Researcher: The target is a thioredoxin-like fold domain-containing protein from a marine sediment metagenome: MAIQEKFDECYSIEDNQKALACLKEMVKHSSGSCRPKLVLLTQKNCVPCSEEKTLRKPDIASGVIQEVNIDSSEGLEIIAKNGIDNVPALLFLDCNNNLINPSV

The starting binder is a nanobody, numbered sequentially rather than by an antibody scheme: EVQLVESGGGLVQPGGSLRLSCVGSGRTSRINYMGWYRQAPGQEPEFLARITEFGSATYADSVKGRFTISRDLAKSTVYLQMDYLKPEDTAVYYCNAGMFFSSSSAWGQGTQVTVSS

A model of the two together, with the target as the first chain:
Amino acid sequence: MAIQEKFDECYSIEDNQKALACLKEMVKHSSGSCRPKLVLLTQKNCVPCSEEKTLRKPDIASGVIQEVNIDSSEGLEIIAKNGIDNVPALLFLDCNNNLINPSV
Amino acid sequence: EVQLVESGGGLVQPGGSLRLSCVGSGRTSRINYMGWYRQAPGQEPEFLARITEFGSATYADSVKGRFTISRDLAKSTVYLQMDYLKPEDTAVYYCNAGMFFSSSSAWGQGTQVTVSS
């Protein structure tokens, strides 16, 4: 099943925590050279970012969620490609750092 | 998409209080958090407070102890109680909502708060 179809299945789950759990399982079980990822975008001296990092600490530690600082080269790429306008942001990206959006 | 509408701004004397409201409408099921920022002319927006879908509140140090964020879970509504207001609190106050898995957040139109004698 294509990444977009699997994302749409997870995204259709109305409960946000269950939807996130679904996406985490996609990340854990993905294979191949181009794998999707969950990214938590943050910045320094950002009180809401610190709280989100604490909430997601087990997932960041396991690598299921990748924390990316907006000042890093990868963070700047993600912002530029996707028009990110606020942090913290929990994003589901393809391997090229493009945001995967739900289908209509 | 989510639309946010603020209300409750106005003119108040130093030491006074105001209560701001922000009502969300539209597809509110993806809201991760709602919060408040403010912006004075010529300055960058300043984070004030946010509250998560589970009710956990976070405050900027500049307003801790004077401002209280709360929410009405049934109505996708958030409130900001502002006490002991100072002239330095004069700004446009914006409601904000962050969404799960989205590149952008929702913002209200802003409501003016003026603290002056």
């Amino acid at each position: 099943m294509a990444i977009q179809e699997k994302f749409d299945e997870c995204y259709s789950i109305e409960d946000n925590q269950k939807a996130l759990a679904c996406l985490k399982e996609m990340v854990k079980h993905s294979s191949g050279s181009c794998r999707p990822k969950l990214v938590l975008l943050t910045q320094k001296n950002c009180v809401p970012c610190s709280e989100e990092k604490t909430l997601r600490k087990p997932d960041i530690a396991s690598g299921v969620i990748q924390e990316v600082n907006i000042d890093s080269s990868e963070g700047l790429e993600i912002i530029a490609k996707n028009g990110i306008d606020n942090v913290p942001a929990l994003l589901f990206l393809d391997c090229n750092n493009n945001l995967i959006n739900p289908s209509v | 998409e989510v639309q946010l509408v603020e209300s409750g701004g106005g003119l108040v004397q130093p030491g006074g209080s105001l209560r701001l409201s922000c009502v969300g409408s539209g597809r509110t099921s993806r809201i991760n958090y709602m919060g408040w920022y403010r912006q004075a002319p010529g300055q960058e927006p300043e984070f004030l407070a946010r509250i998560t879908e589970f009710g956990s509140a976070t405050y900027a140090d500049s307003v801790k102890g004077r401002f209280t964020i709360s929410r009405d879970l049934a109505k996708s509504t958030v409130y900001l109680q502002m006490d002991y207001l100072k002239p330095e609190d004069t700004a446009v106050y914006y409601c904000n909502a962050g969404m799960f898995f989205s590149s952008s957040s929702a913002w209200g139109q802003g409501t003016q708060v003026t603290v002056s004698s």

Where do they meet?

Modeller: CDR1 lies against target Tyr11 to Asn16, CDR2 reaches the helical stretch from Val47 to Glu52, and CDR3 covers Leu20, Leu23, Leu90 and the loop around Asp85. All structures and effects here are computed predictions, assessed at the interface, not measurements.

Researcher: What do R30Q in CDR1 and S104D in CDR3 do?

Modeller: The mutant is predicted to bind more weakly. Binder Arg30 normally hydrogen-bonds to the target backbone at Tyr11, Ile13 and Glu14, while Ser104 grazes target Asp85. The mutant cannot be placed reliably, so its contacts are unknown.

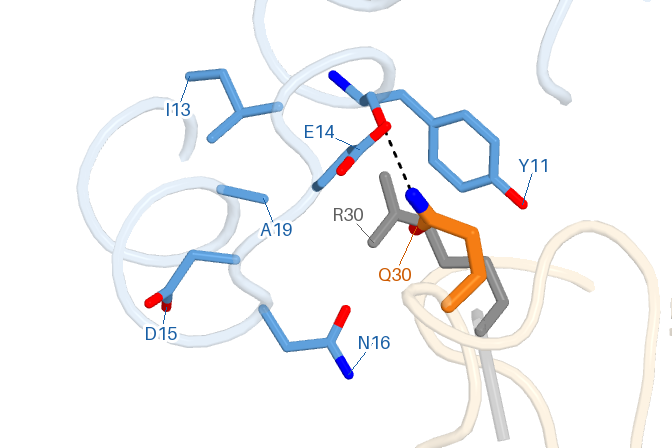
R30Q beside target Tyr11, Ile13 and Glu14, with the old side chain gray, the new one orange and target residues blue. In every panel, a dashed line is a polar contact in that particular model; a bond that most other predictions lack is treated as absent in the text.

Researcher: And I31E in CDR1?

Modeller: Predicted binding weakens. The isoleucine only brushes target Asn16, and the mutant's placement is too uncertain to reveal a cause.

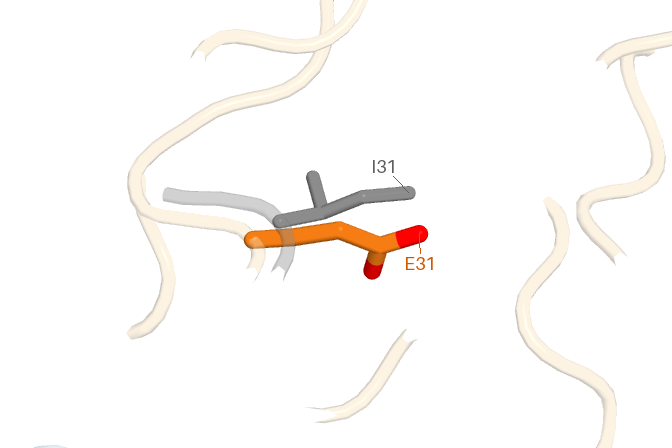
I31E, with no target residue near enough to draw.

Researcher: What about F100Y in CDR3?

Modeller: It is predicted to bind more tightly and becomes the baseline, the design that new mutants build on and are compared with. The ring still rests on target Asn16 and Leu90, and a new hydrogen bond to Gln17 suggests the added hydroxyl helps, although contacts also shift elsewhere.

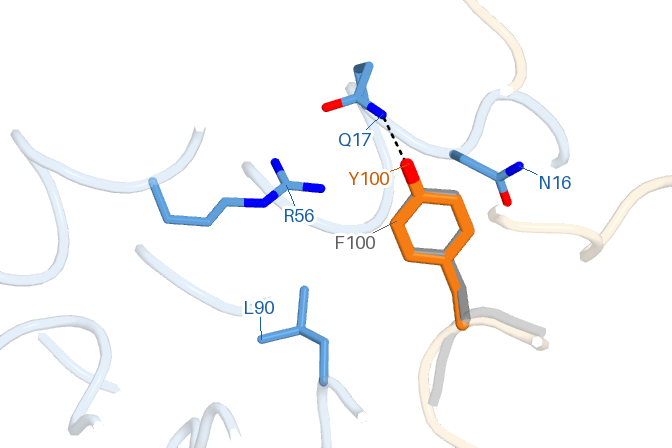
F100Y among target Asn16, Gln17, Arg56 and Leu90.

Researcher: R50Y in CDR2?

Modeller: Predicted binding tightens, and the substitution stays. In the baseline, arginine simply lies against target Pro48. Tyrosine also covers Glu51 and hydrogen-bonds to Glu52, so a ring with a polar tip seems to suit this acidic helix.

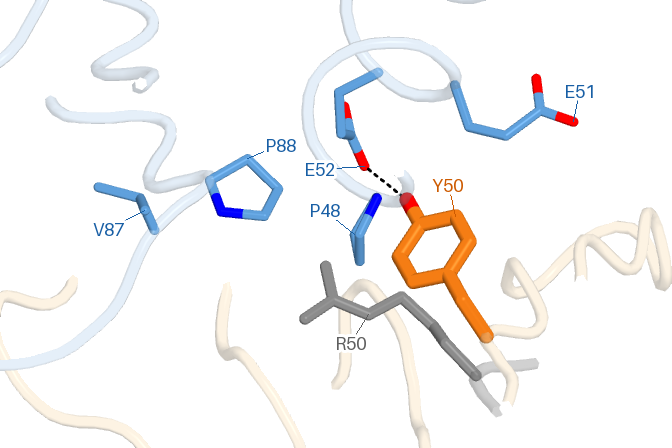
R50Y facing target Pro48, Glu51 and Glu52.

Researcher: How about T52S in CDR2 with S105D in CDR3?

Modeller: This mutant is predicted to bind far more tightly, and both join the baseline. Binder position 52 has no consistent contact either way. Asp105 stays against target Asn86 but gives up serine's hydrogen bonds to target Asp85, which now bonds to binder Ser104. Binder Tyr33 gains packing against target Glu52 and loses a bond to Asn86. Neither substitution can be credited alone, and these exchanges don't readily explain so large a gain.

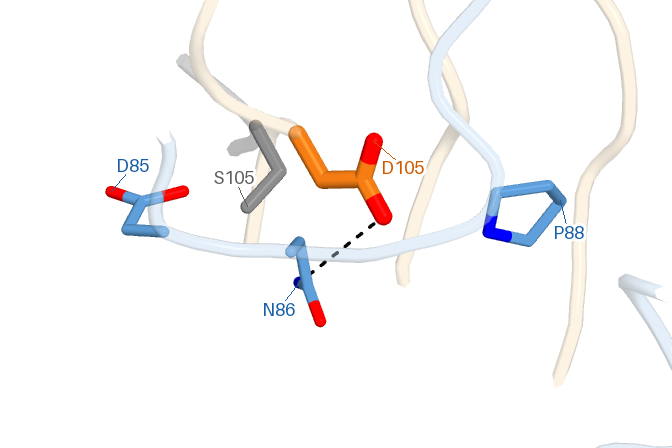
S105D near target Asp85, Asn86 and Pro88.

Researcher: R27I and R30S, both in CDR1?

Modeller: Modelled binding is far weaker. Isoleucine loses Arg27's contact with target Tyr11, and serine merely skims Tyr11 and Asn16. It is probably too short to replace Arg30's hydrogen bonds, though either loss could contribute.

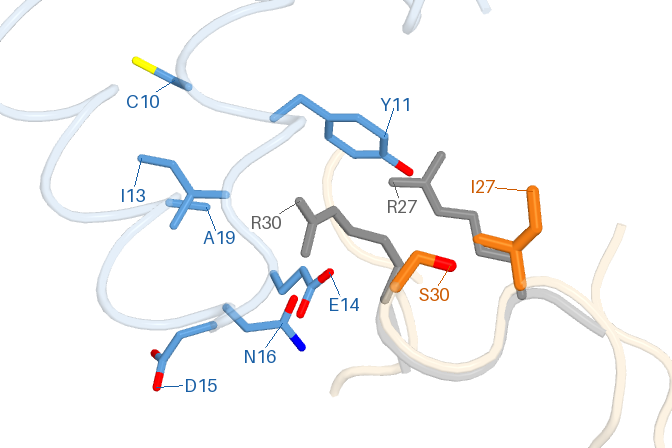
R30S and R27I around target Tyr11, Ile13, Glu14 and Asn16.

Researcher: R27M with Y100W?

Modeller: That pair is expected to bind much more weakly. Methionine also loses target Tyr11. Tryptophan reaches target Leu20 but lacks the hydrogen bonds that binder Tyr100 makes to target Gln17 and Arg56 in this baseline. The extra packing apparently cannot offset the combined losses.

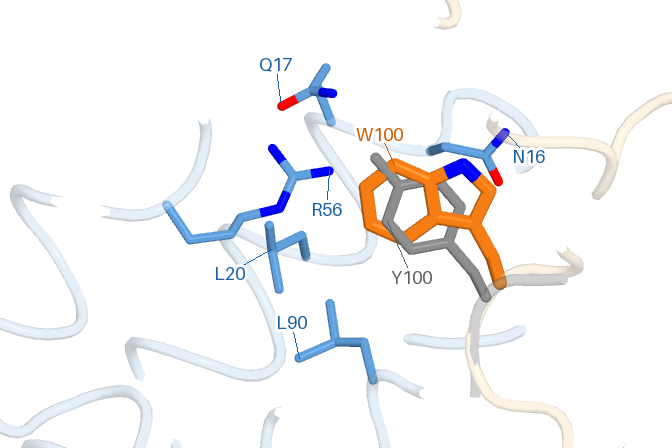
Y100W among target Gln17, Leu20, Arg56 and Leu90.

Researcher: N96D, at the start of CDR3?

Modeller: It is predicted to bind more weakly. Neither side chain touches the target consistently, so contacts don't explain it.

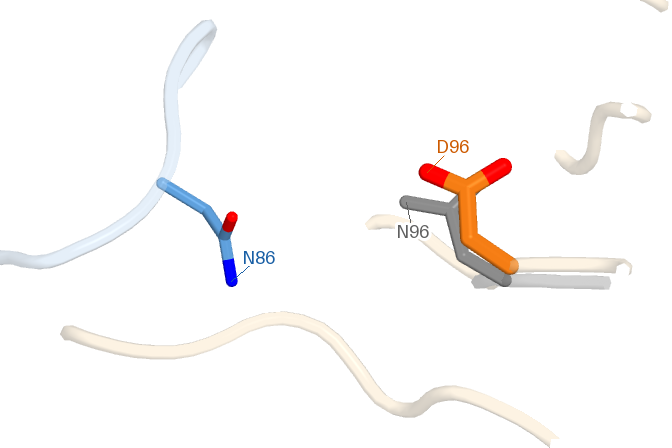
N96D near target Asn86.

Researcher: What does Y50L do?

Modeller: Predicted binding weakens sharply. Leucine still meets target Pro48 and Glu51 but neither packs against nor bonds to Glu52, which also loses its packing with binder Tyr33. Hydrophobic bulk alone seems insufficient.

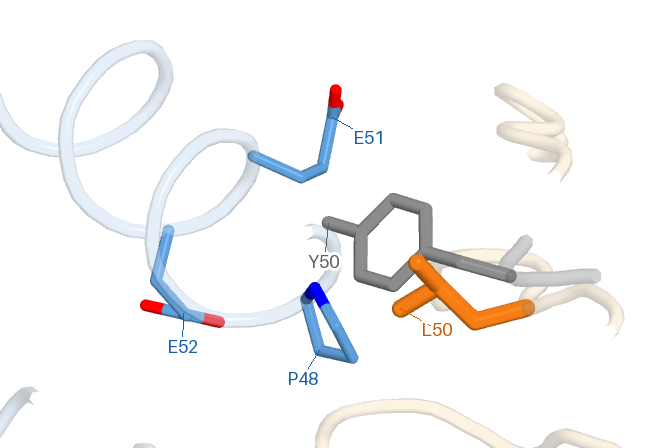
Y50L facing target Pro48, Glu51 and Glu52.

Researcher: And Y50R, restoring the original residue?

Modeller: It is predicted to bind far more weakly, despite a salt bridge to target Glu52. Packing against Glu51 and Glu52 disappears, and binder Asp105 sits near the like-charged target Asp85. Covering this helix may matter more than pairing with its charge.

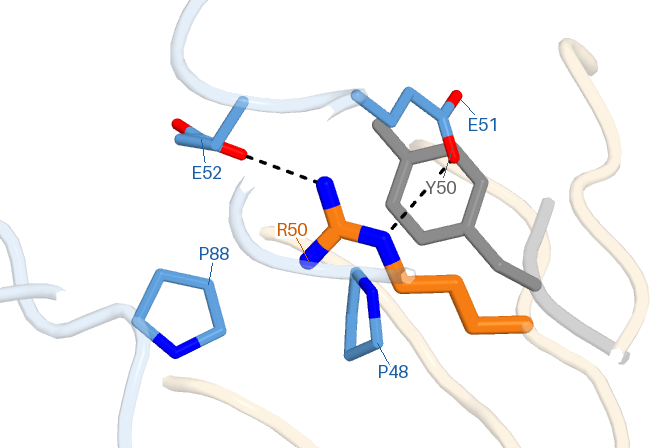
Y50R beside target Pro48, Glu51, Glu52 and Pro88.

Researcher: N96Y and S103Q, both in CDR3?

Modeller: Computed binding is weaker. Tyrosine hardly reaches target Pro48. Glutamine keeps serine's contacts with target Ile84 and Asp85 and adds Leu99. Elsewhere binder Arg27 loses target Tyr11, but no clear cause emerges.

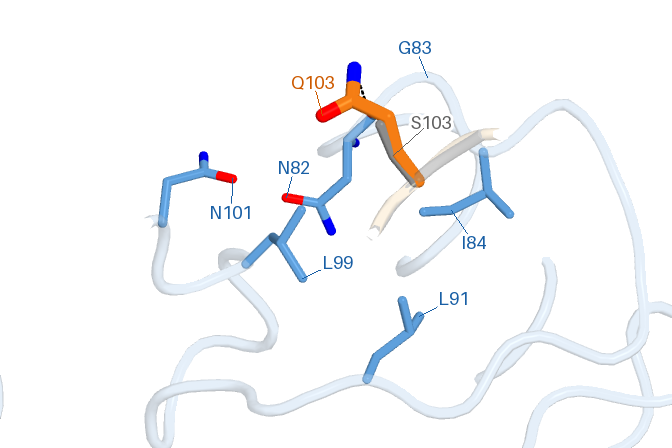
S103Q near target Asn82, Ile84 and Leu99.

Researcher: Y33K in CDR1?

Modeller: The mutant is predicted to bind much more weakly. Tyrosine lies against target Glu52 and Pro88 and hydrogen-bonds to the proline's backbone, whereas lysine retains only the Pro88 packing. Binder Asn32 and Tyr50 also lose their bonds to target Glu52, suggesting that the ring organizes its neighbors.

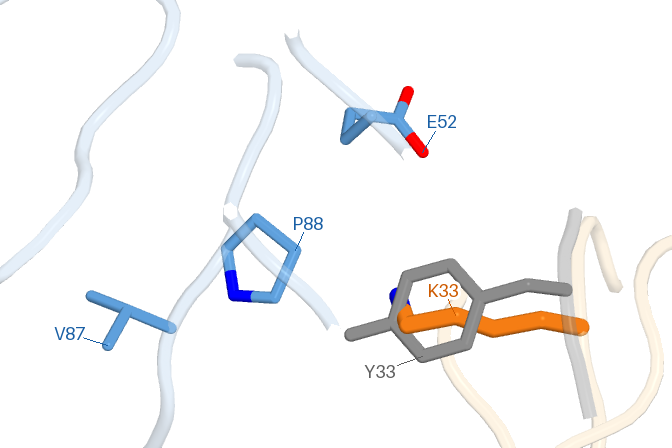
Y33K beside target Glu52, Val87 and Pro88.

Researcher: R30K together with Y50R?

Modeller: Much weaker binding is predicted. Lysine preserves most of Arg30's contacts but misses the backbone of target Glu14, while Arg50 again trades packing for a salt bridge. Y50R is already very costly alone, so lysine's effect is unclear.

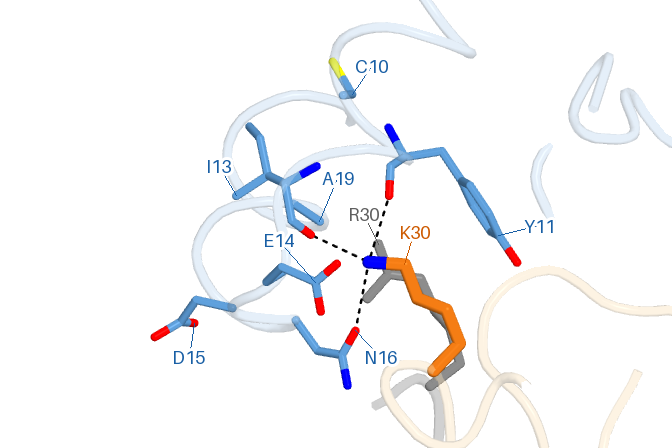
R30K beside target Tyr11, Ile13, Glu14 and Asn16.

Researcher: Y50F with the CDR3 substitution S102A?

Modeller: This one is predicted to bind more weakly. Phenylalanine keeps target Pro48 and Glu51 but loses Glu52. Alanine, like serine, only grazes the target strand around Leu90. The missing tyrosine hydroxyl is a plausible cause, though the pair doesn't isolate it.

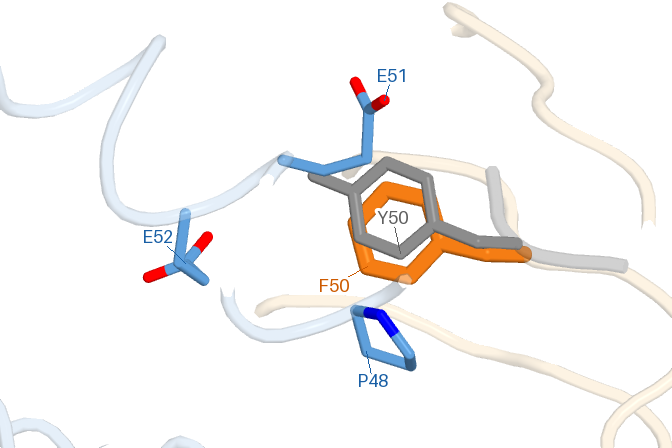
Y50F facing target Pro48, Glu51 and Glu52.

Researcher: S29I in CDR1?

Modeller: Predicted binding is essentially unchanged, so the baseline keeps serine. The hydrogen bond to target Asn16 comes from the binder's backbone and survives, and isoleucine's added contact with target Glu14 brings no evident benefit.

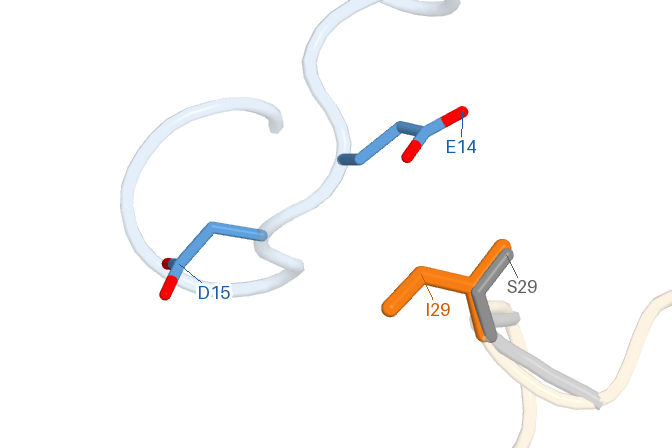
S29I near target Glu14 and Asp15.

Researcher: What about R30L?

Modeller: It is predicted to bind far more weakly. Leucine still touches target Tyr11, but its side chain cannot donate hydrogen bonds to Asn16 or the nearby backbone. This single substitution is the clearest sign that arginine's polar head matters.

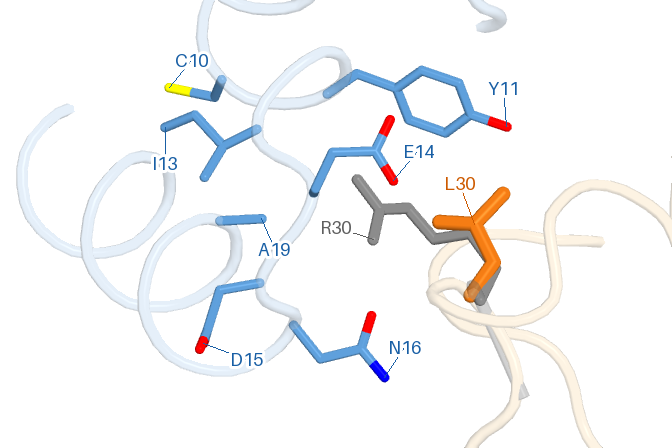
R30L beside target Tyr11, Ile13, Glu14 and Asn16.

Researcher: And D105E?

Modeller: Modelled binding is much weaker, although the charge and the contact with target Asn86 remain. Binder Ser103 and Ser104 lose their hydrogen bonds to target Asp85, and binder Phe101 exchanges packing on target Leu90 for Ala19. The longer side chain may push CDR3 out of position.

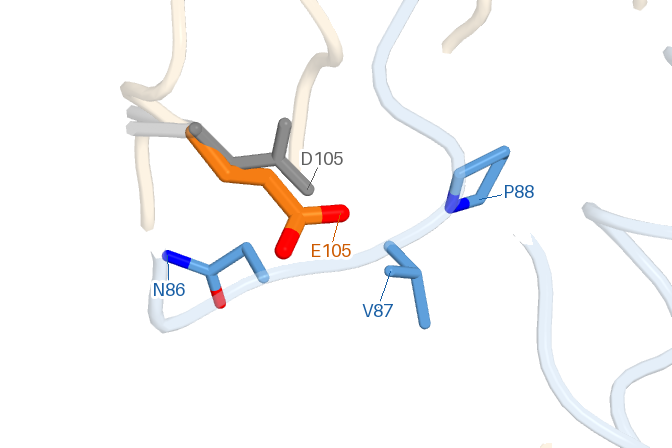
D105E near target Asn86, Val87 and Pro88.

Researcher: Y33T with Y50L?

Modeller: The mutant is predicted to bind far more weakly. Threonine keeps only the packing on target Pro88, and the binder shifts, taking leucine from the helix to target Asn86. Both positions lose target Glu52, consistent with the two tyrosines anchoring this side.

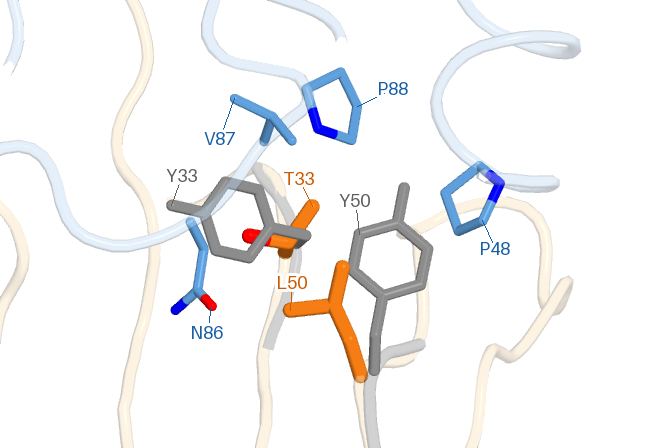
Y50L and Y33T near target Pro48, Asn86 and Pro88, with the old binder overlaid on the new pose.

Researcher: Which design comes out best overall?

Modeller: The one carrying R50Y, T52S, F100Y and S105D, predicted to bind far more tightly than the start: EVQLVESGGGLVQPGGSLRLSCVGSGRTSRINYMGWYRQAPGQEPEFLAYISEFGSATYADSVKGRFTISRDLAKSTVYLQMDYLKPEDTAVYYCNAGMYFSSSDAWGQGTQVTVSS

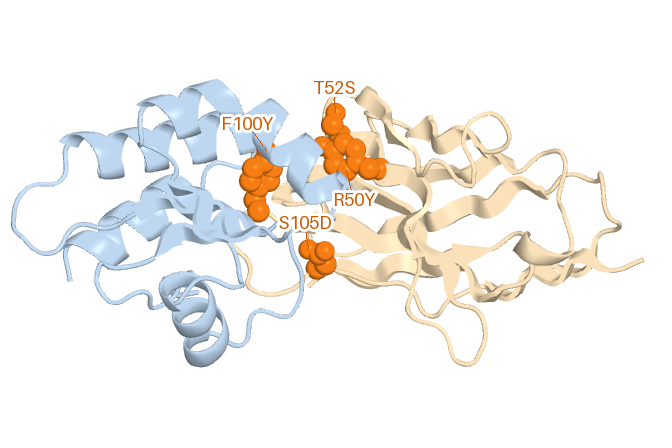
The final complex, with the target pale blue, the binder pale orange and side chains that differ from the start as orange spheres.

Researcher: So what does this target want from a binder?

Modeller: The predictions favor side chains that both pack and hydrogen-bond. That means binder Arg30 for the target backbone around Tyr11 to Glu14, and tyrosines at binder positions 33, 50 and 100 for target Pro88, Glu52, and Gln17 with Arg56, respectively. Binder Phe101 covers the target's leucine patch and Arg27 rests on target Tyr11, though the first is never varied and the second never alone. Binder Asp105, introduced alongside Ser52, is favored with CDR3 bonded to target Asp85.

On the binder, the predictions argue against removing those tyrosine rings or hydroxyls, putting leucine at 30, lengthening Asp105 to glutamate, or adding acidic residues at 31 or 96. A new salt bridge or hydrophobic contact appears to be a poor trade when existing packing and hydrogen bonds are lost.